Side-chain changes in a nanobody against an NFACT RNA-binding domain

The nanobody covers a patch of strands and adjoining loops on its target, an NFACT RNA-binding domain-containing protein from a viral metagenome. All structures and outcomes here are computed predictions, and real binding may differ.

Target sequence: MKIEKKHIPSLKQDIDFNIGQNAQDNFDIIDISQPTDIWFHLQGTSSCHVIAIIPENMKLDKKQKKQIITQGALICKQNSKAKSQQNVNIIYSEIQNIEKTTIPGQVIVHQQKTICI

Starting nanobody: QVQLVETGGGSVQAGDSLTLSCAASERISSFNVLGWYRQVPGKEREPVAALNITLEASNYADSVEGRFTISRDNAKNTMYLRMSSLKPEDTAVYYCAAIRSLGRRSKTTYWGQGTQVTVSS

Predicted starting complex, target first:
Amino acid sequence: MKIEKKHIPSLKQDIDFNIGQNAQDNFDIIDISQPTDIWFHLQGTSSCHVIAIIPENMKLDKKQKKQIITQGALICKQNSKAKSQQNVNIIYSEIQNIEKTTIPGQVIVHQQKTICI
Amino acid sequence: QVQLVETGGGSVQAGDSLTLSCAASERISSFNVLGWYRQVPGKEREPVAALNITLEASNYADSVEGRFTISRDNAKNTMYLRMSSLKPEDTAVYYCAAIRSLGRRSKTTYWGQGTQVTVSS
């Protein structure tokens, strides 16, 4: 896996983002994540998985959540074949809503949200 | 009861193309993930291609990337595997599969009966 660290201004601290490098690695980073960590994937094309690592017991306000989600979505897009496209849809959800399947890298997302960047 | 029926297998020469079909007894859009697997005698069944319905994204085994394409036709309740630039090592029984979740941790995988693909040198 690859790790990117991003400073979140409204939080005044850095958040780590784990980035899967292949189908099995995309599963491995889910396995080490907490239920409230935030998972990201492109909609409509193949994608690495990106997971924002939320410090345990941290309460996030709406602005802090939005900044983290925006950074995770940008990281997901930048690490994809869609990095130069406009208006790319990124699916995100908490890890507790992500169910692995028997097909490596393929998941079922039980509750999802979308951000366009 | 969900039924999946593969067609389109057969014997071809290396470099040829072949398209497999898998007809479903229910709407293809009712599944979460569609897939193709293959099995060589004496080996475990291995994933070849997958199409995630909700993510609208596909992925492939490294050995077939760029040569195989998974697709679907919702009107015909059918998924496809288009195989090009076939190699002798692609010789296997190919199975279509569909995964459906009826709720959290209540998922079922449905399998076809398999169709033989044989690629000669």
């Amino acid at each position: 896996m690859k790790i990117e660290k991003k400073h979140i201004p409204s939080l005044k601290q850095d958040i780590d983002f784990n980035i899967g490098q292949n189908a099995q690695d995309n599963f491995d980073i889910i396995d080490i994540s907490q239920p409230t960590d935030i998972w990201f994937h492109l909609q409509g094309t193949s994608s690495c998985h990106v997971i924002a690592i939320i410090p345990e017991n941290m309460k996030l306000d709406k602005k802090q959540k939005k900044q983290i989600i925006t950074q995770g979505a940008l990281i997901c897009k930048q690490n994809s074949k869609a990095k130069s496209q406009q208006n790319v849809n990124i699916i995100y959800s908490e890890i507790q809503n992500i169910e692995k399947t028997t097909i490596p890298g393929q998941v079922i997302v039980h509750q999802q949200k979308t951000i366009c960047i | 009861q969900v039924q999946l029926v593969e067609t389109g297998g057969g014997s071809v020469q290396a470099g040829d193309s072949l398209t497999l079909s898998c007809a479903a007894s229910e709407r293809i859009s009712s599944f979460n993930v569609l897939g193709w697997y293959r099995q060589v005698p004496g080996k475990e069944r291995e994933p070849v291609a997958a199409l995630n319905i909700t993510l609208e994204a596909s992925n492939y085994a490294d050995s077939v990337e760029g040569r195989f394409t998974i697709s679907r036709d919702n009107a015909k309740n059918t998924m496809y595997l288009r195989m090009s630039s076939l190699k002798p090592e692609d010789t296997a029984v190919y199975y279509c599969a569909a995964i459906r979740s009826l709720g959290r941790r209540s998922k079922t995988t449905y399998w076809g009966q398999g169709t033989q693909v044989t690629v000669s040198s």

Residues are numbered sequentially along each chain, not by an antibody scheme. Every change is made in the nanobody, and each design is compared with the template, the best design up to that point. The starting nanobody is the first template.

1. Changing asparagine 32 to leucine in CDR1 gives a large predicted loss. Asn32 rests against target Ile108, which might seem to invite a hydrophobic partner, yet the variant cannot be placed reliably on the target. The polar amide may help shape the loop, although the contacts do not establish a cause.

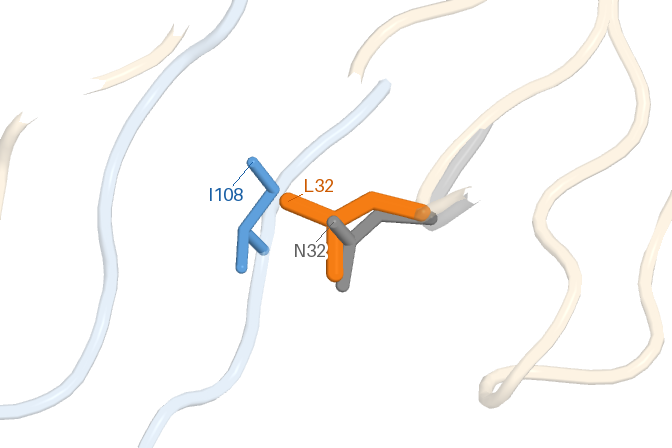
Asparagine 32 to leucine beside target Ile108, with the variant overlaid on the template's pose (old side chain gray, new orange, target blue). In every panel, a dashed line is a polar contact in that particular model; the text follows the consensus of the predictions, so the two can differ.

2. Alanine 50 to leucine, in CDR2, ranks far worse. The methyl group of Ala50 lies against target Ile103 and Gln106, and with leucine the binding arrangement becomes uncertain. The space probably suits only a small side chain.

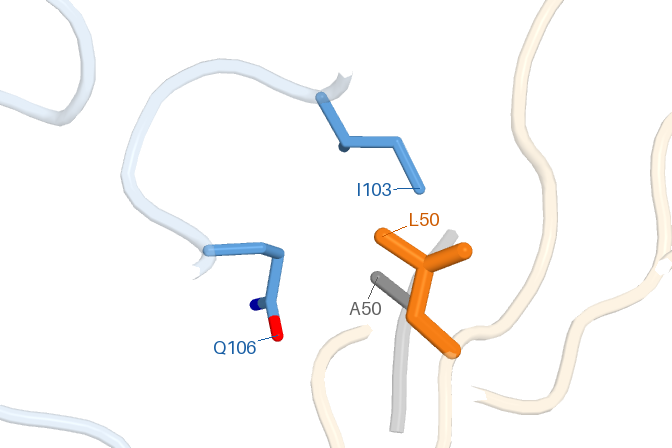
Alanine 50 to leucine, with target Ile103 and Gln106.

3. Together, isoleucine 99 to tryptophan and lysine 107 to histidine, both in CDR3, are predicted to weaken binding. In the template, Ile99 touches target Thr101 and Ile103, while Lys107 forms a salt bridge with target Glu99 and leans on Ile108. No dependable complex emerges for the variant. The bulky indole or the shorter, mostly neutral histidine could be responsible, but their effects cannot be separated.

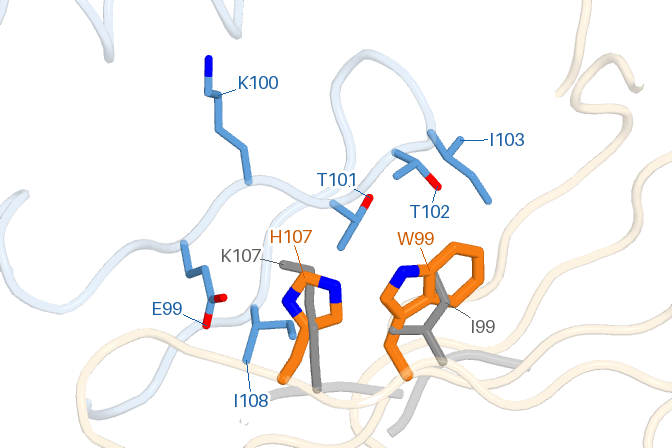
Isoleucine 99 to tryptophan and lysine 107 to histidine, with target Glu99 through Ile103 and Ile108.

4. For asparagine 52 to leucine, in CDR2, the predicted effect is strongly negative. Asn52 hydrogen-bonds to target Gln106 and to the backbone of target Val107. Leucine is similar in size but cannot make these bonds, which plausibly explains why the variant finds no well-defined position.

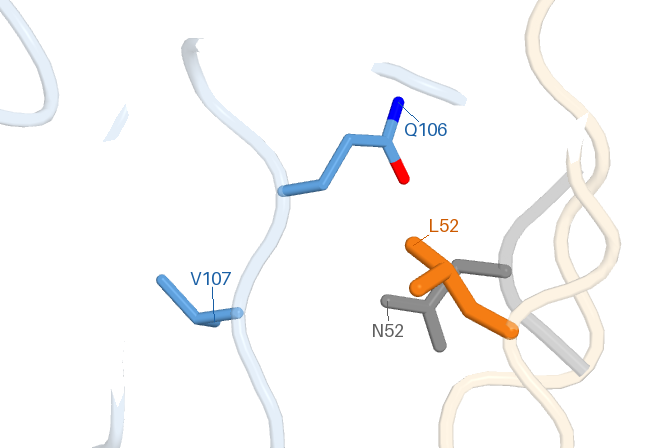
Asparagine 52 to leucine, with target Gln106 and Val107.

5. Asparagine 59 to glutamate, in CDR2, brings a predicted gain. Asn59 hydrogen-bonds to target Gln106 and the backbone of Pro104. The longer glutamate turns to a different target loop, where it lies against Ser46 and bonds to that residue and the backbone of Ser47. Hydroxyl and backbone NH groups are good partners for a carboxylate, which may account for the gain. Elsewhere, nanobody Ser101 gains a bond to target Glu99, and nanobody Ala50 loses touch with target Ile103. Glu59 enters the template.

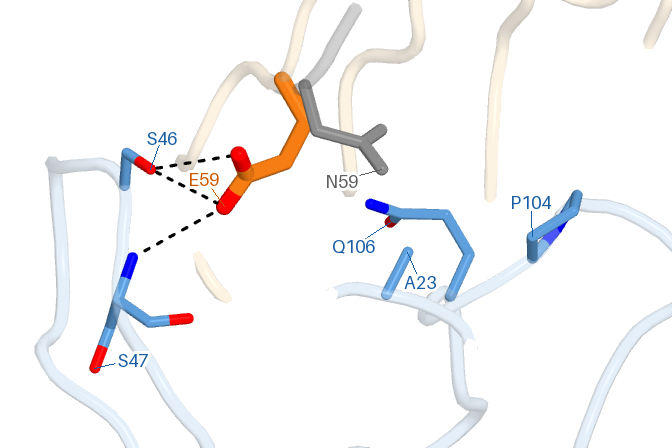
Asparagine 59 to glutamate, with target Ser46, Ser47, Pro104 and Gln106.

6. Leucine 55 to tyrosine, in CDR2, leaves the ranking about level. Like leucine, tyrosine sits against target Trp39, His41 and Ile91 and makes a main-chain hydrogen bond with Gly44, but it also reaches Val109. The extra contact may be offset by losses elsewhere, including the bond between nanobody Glu56 and target Gly44. The template keeps leucine.

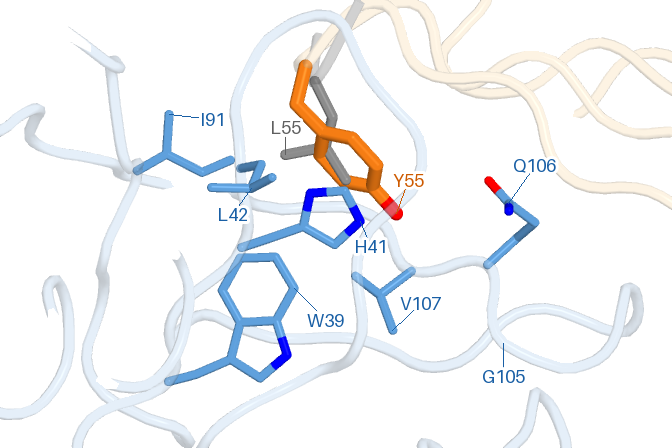
Leucine 55 to tyrosine, with target residues including Trp39, His41 and Ile91.

7. Replacing lysine 107 with proline is predicted to strengthen binding. Lysine's salt bridge with target Glu99 and its bond to the backbone of Lys100 give way to close contact between the proline ring and target Glu99, Thr101 and Ile108. Nanobody Glu65 also gains a salt bridge with target Lys81, nanobody Thr109 bonds to target Thr102, and Ala50 regains target Ile103. A compact residue may seat CDR3 better than a long, flexible one, even without the charge. Pro107 is carried forward.

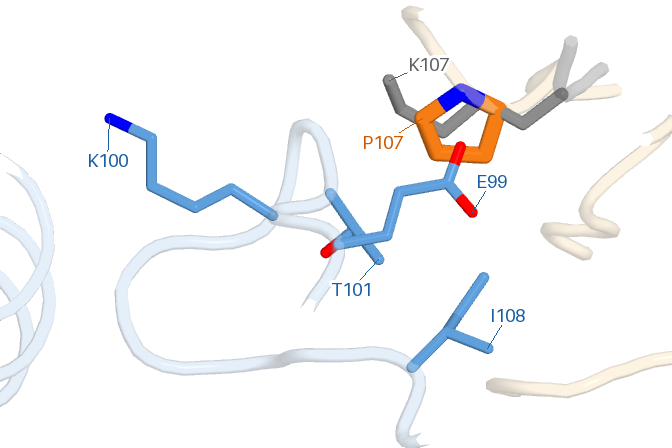
Lysine 107 to proline, with target Glu99, Lys100, Thr101 and Ile108.

8. Arginine 104 to lysine, in CDR3, has a neutral predicted effect. Although Arg104 reaches the target in the starting design, it has no lasting contact in this template, and neither does lysine. The charge is preserved, and the template stays as it is.

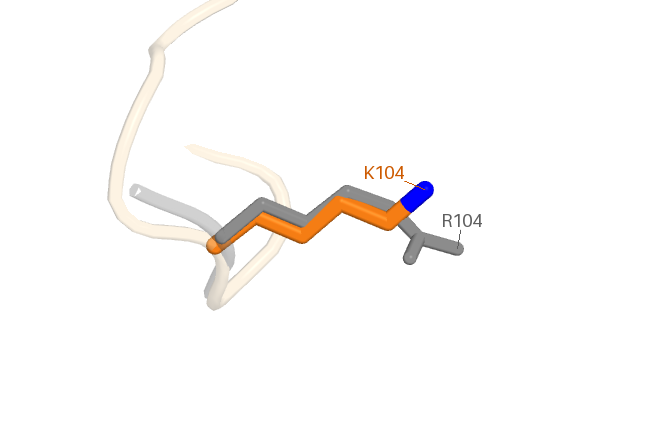
Arginine 104 to lysine, with no target residue near enough to show.

9. Alanine 50 to leucine, now in the template carrying Glu59 and Pro107, ranks worse. Leucine touches target Ile103 and Gln106 just as alanine does, but other nanobody residues lose their partners: Val33 leaves target Gln106, framework Tyr37 leaves target Ile103, and Glu59 loses its bond to target Ser46. The larger side chain appears to prop the surfaces apart.

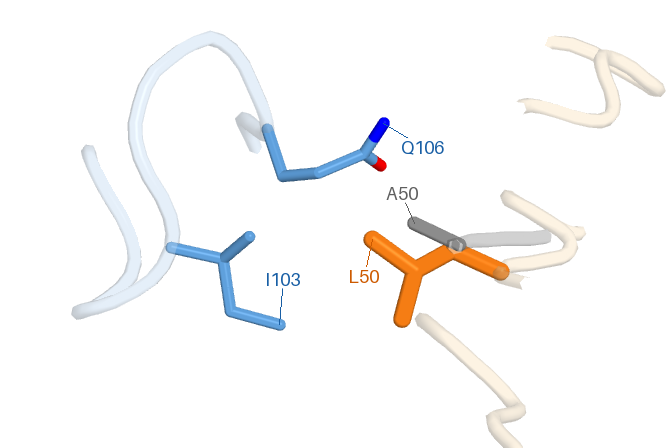
Alanine 50 to leucine in this template, with target Ile103 and Gln106.

10. With arginine 105 changed to methionine in CDR3, predicted binding is essentially unchanged. Either residue only grazes target Glu99, so the positive charge seems to contribute little here. The salt bridge between nanobody Glu65 and target Lys81 disappears at no evident cost. Arginine is retained.

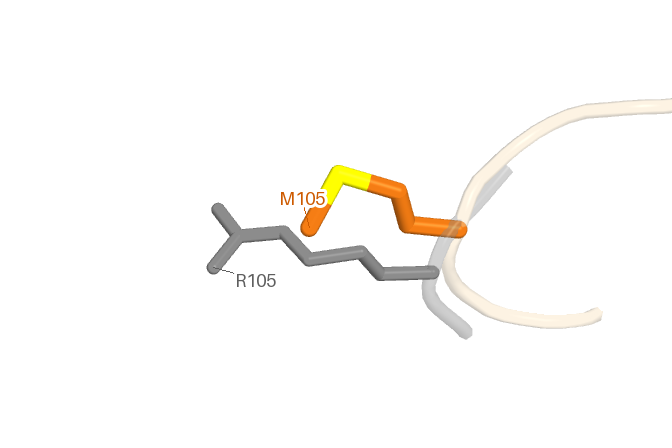
Arginine 105 to methionine, with no target residue close enough to draw.

11. Proline 107 to asparagine ranks better. Asparagine keeps proline's contact with target Thr101 and Ile108 and adds hydrogen bonds: its side chain reaches target Glu99 and the backbone of Lys100, and its own backbone also bonds to Glu99. Proline has neither a backbone NH nor a polar side chain, so asparagine probably gains by combining a compact fit with bonding ability. Nearby, nanobody Arg105 now bonds to the backbone of target Gln96 and Ile98, while nanobody Ser101 loses its bond to target Glu99. Asn107 joins the template.

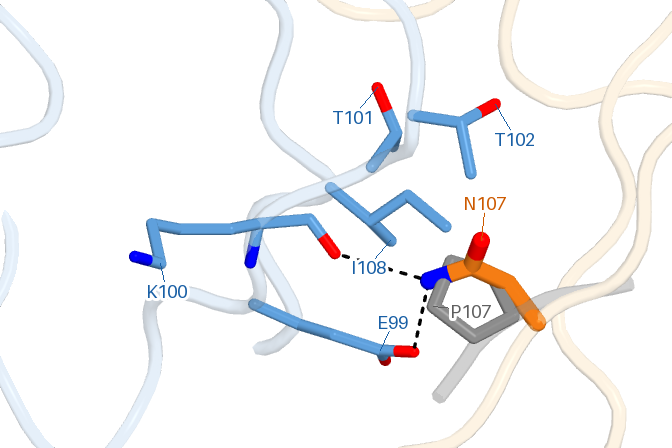
Proline 107 to asparagine, with target Glu99, Lys100, Thr101, Thr102 and Ile108.

12. Valine 33 to leucine in CDR1, combined with alanine 50 to asparagine, produces a large predicted loss. Both original residues touch target Gln106. Leu33 extends to target Ile103 as well, and Asn50 contacts Ile103 instead of Gln106. Nanobody Asn52 loses its bond to target Gln106, and Glu59 switches to that glutamine from target Ser46 and Ser47. Crowding would agree with the other results at position 50, but neither change can be blamed alone.

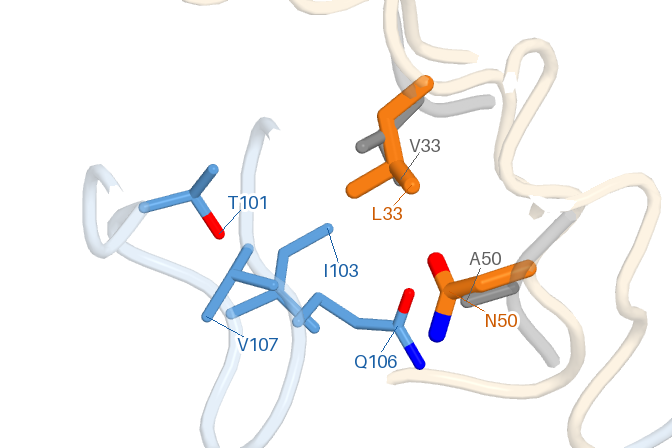
Valine 33 to leucine and alanine 50 to asparagine, with target Thr101, Ile103, Gln106 and Val107.

13. The predicted effect of threonine 54 to leucine with glutamate 59 to aspartate, both in CDR2, is positive. Thr54 only skims target Gln43, Ile91 and Gln112, whereas Leu54 settles against Val109 and Gln112 and bonds to Gln43 through its backbone. The shorter Asp59 gives up the backbone of target Ser47 but links Ser46 and Gln106. The contacts of nanobody Glu65 and Thr109 with target Lys81 and Thr102 are lost. Fuller nonpolar contact, a better-placed carboxylate or both could explain the gain, and both changes pass into the template.

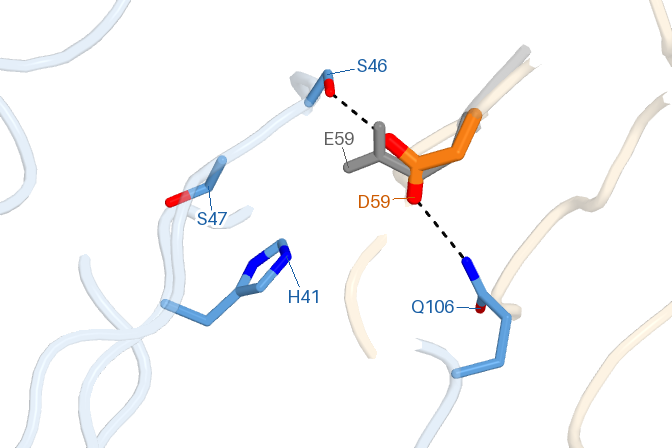
Glutamate 59 to aspartate, with target His41, Ser46, Ser47 and Gln106.

14. Arginine 105 to glycine makes no appreciable difference to the ranking. The arginine's hydrogen bonds to the backbone of target Gln96 and Ile98 vanish, leaving a marginal contact with Glu99. Such bonds from a flexible side chain may be worth little in competition with water. The change is not adopted.

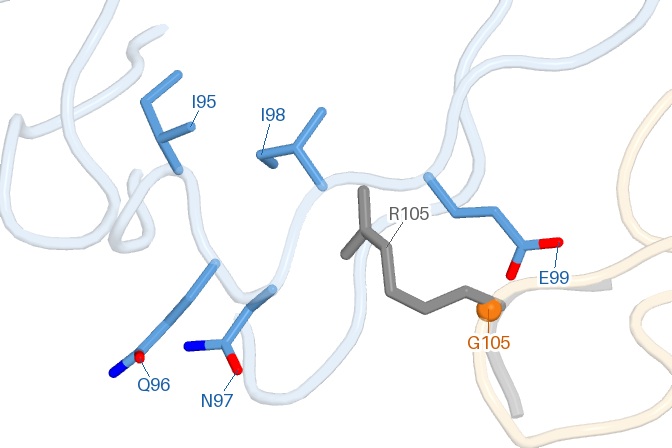
Arginine 105 to glycine, with target Ile95 through Glu99.

15. Glutamate 56 to methionine with alanine 57 to aspartate, in CDR2, is predicted to weaken binding. Met56 stays against target Gln43 and Gly44 but lacks the main-chain bond that Glu56 makes with Gly44. Asp57 keeps alanine's contact with target Thr45, adds His41 and bonds to the backbone of Ser46, while nanobody Asp59 loses its own bond to that serine. The neighboring carboxylates may compete, though the two changes are not tested separately.

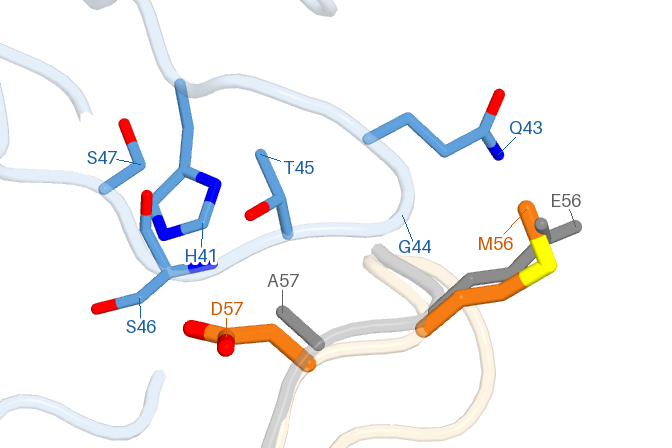
Glutamate 56 to methionine and alanine 57 to aspartate, with target His41 and Gln43 through Ser47.

16. Serine 58 to glycine, in CDR2, ranks level with the template. Both residues merely brush target Ser46, so removing the side chain probably takes little from the interface. Serine stays.

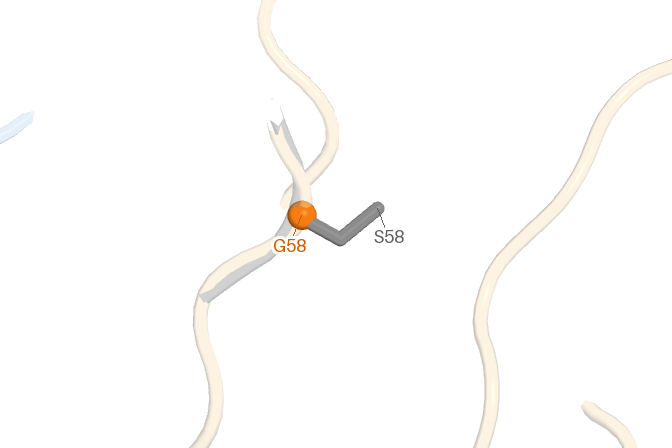
Serine 58 to glycine, with no target residue within drawing range.

17. Shortening glutamate 56 to aspartate gives neither a predicted gain nor a loss. The side chain's contact moves from target Gln43 to Gly44, while the charge and the main-chain bond with Gly44 persist. That bond may matter more than side-chain length. The template keeps glutamate.

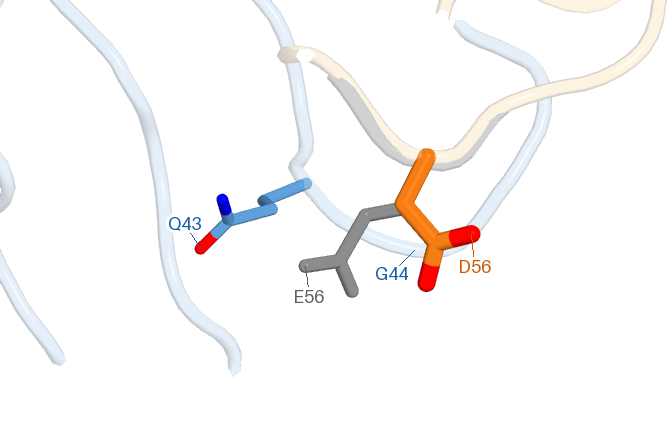
Glutamate 56 to aspartate, with target Gln43 and Gly44.

18. For serine 106 to asparagine, in CDR3, the predicted effect is negligible. Both residues hydrogen-bond to target Glu99 through their own backbone, which likely makes the exchange immaterial. Serine remains.

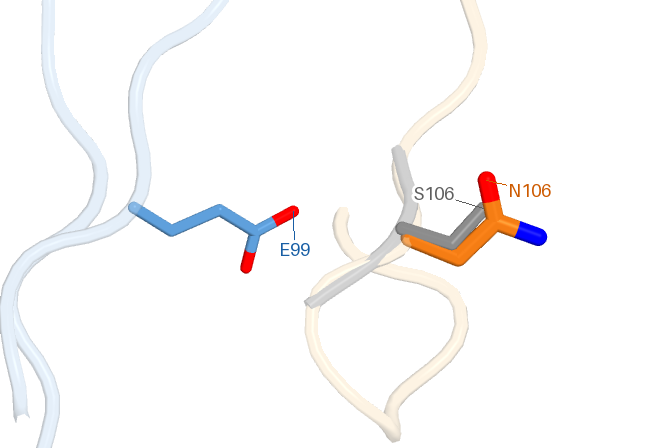
Serine 106 to asparagine, with target Glu99.

Design 13 is the best overall and ranks far better than the starting nanobody. It differs from the start by threonine 54 to leucine, asparagine 59 to aspartate and lysine 107 to asparagine, and its interface is predicted with confidence.

Final nanobody: QVQLVETGGGSVQAGDSLTLSCAASERISSFNVLGWYRQVPGKEREPVAALNILLEASDYADSVEGRFTISRDNAKNTMYLRMSSLKPEDTAVYYCAAIRSLGRRSNTTYWGQGTQVTVSS

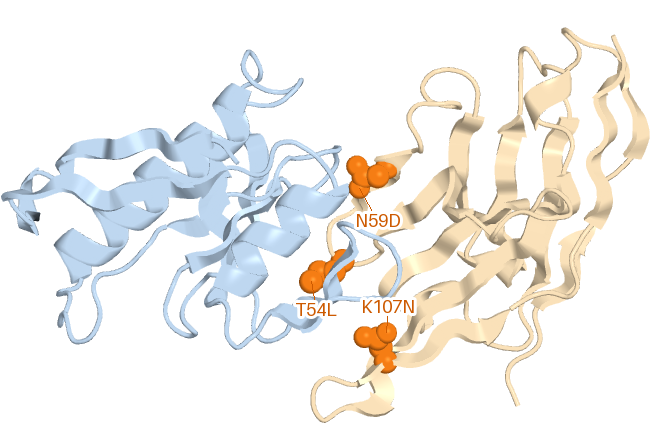
The final complex, with the target pale blue, the nanobody pale orange and side chains that differ from the start as orange spheres.

The predictions favor a close fit around target Ile103 and Gln106, supplied by nanobody Val33, Tyr37, Ile99 and a small Ala50, with the amide of Asn52 bonding to target Gln106 and Val107. Further along CDR2, they favor leucine or tyrosine at 55 against target Trp39, His41 and Ile91, main-chain pairing with target Gly44, and a carboxylate at 59 within reach of target Ser46. Leucine at 54 against target Val109 is supported only in combination with Asp59. In CDR3, a compact, hydrogen-bonding asparagine at 107 suits the target strand around Glu99 better than proline or the salt-bridging lysine.

The predictions disfavor extra bulk at nanobody position 50 and leucine in place of Asn32 or Asn52. The pairs Trp99 with His107, Leu33 with Asn50, and Met56 with Asp57 are also unfavorable. Nanobody positions 58 and 104 to 106 tolerate the changes tried, but show no predicted benefit from them.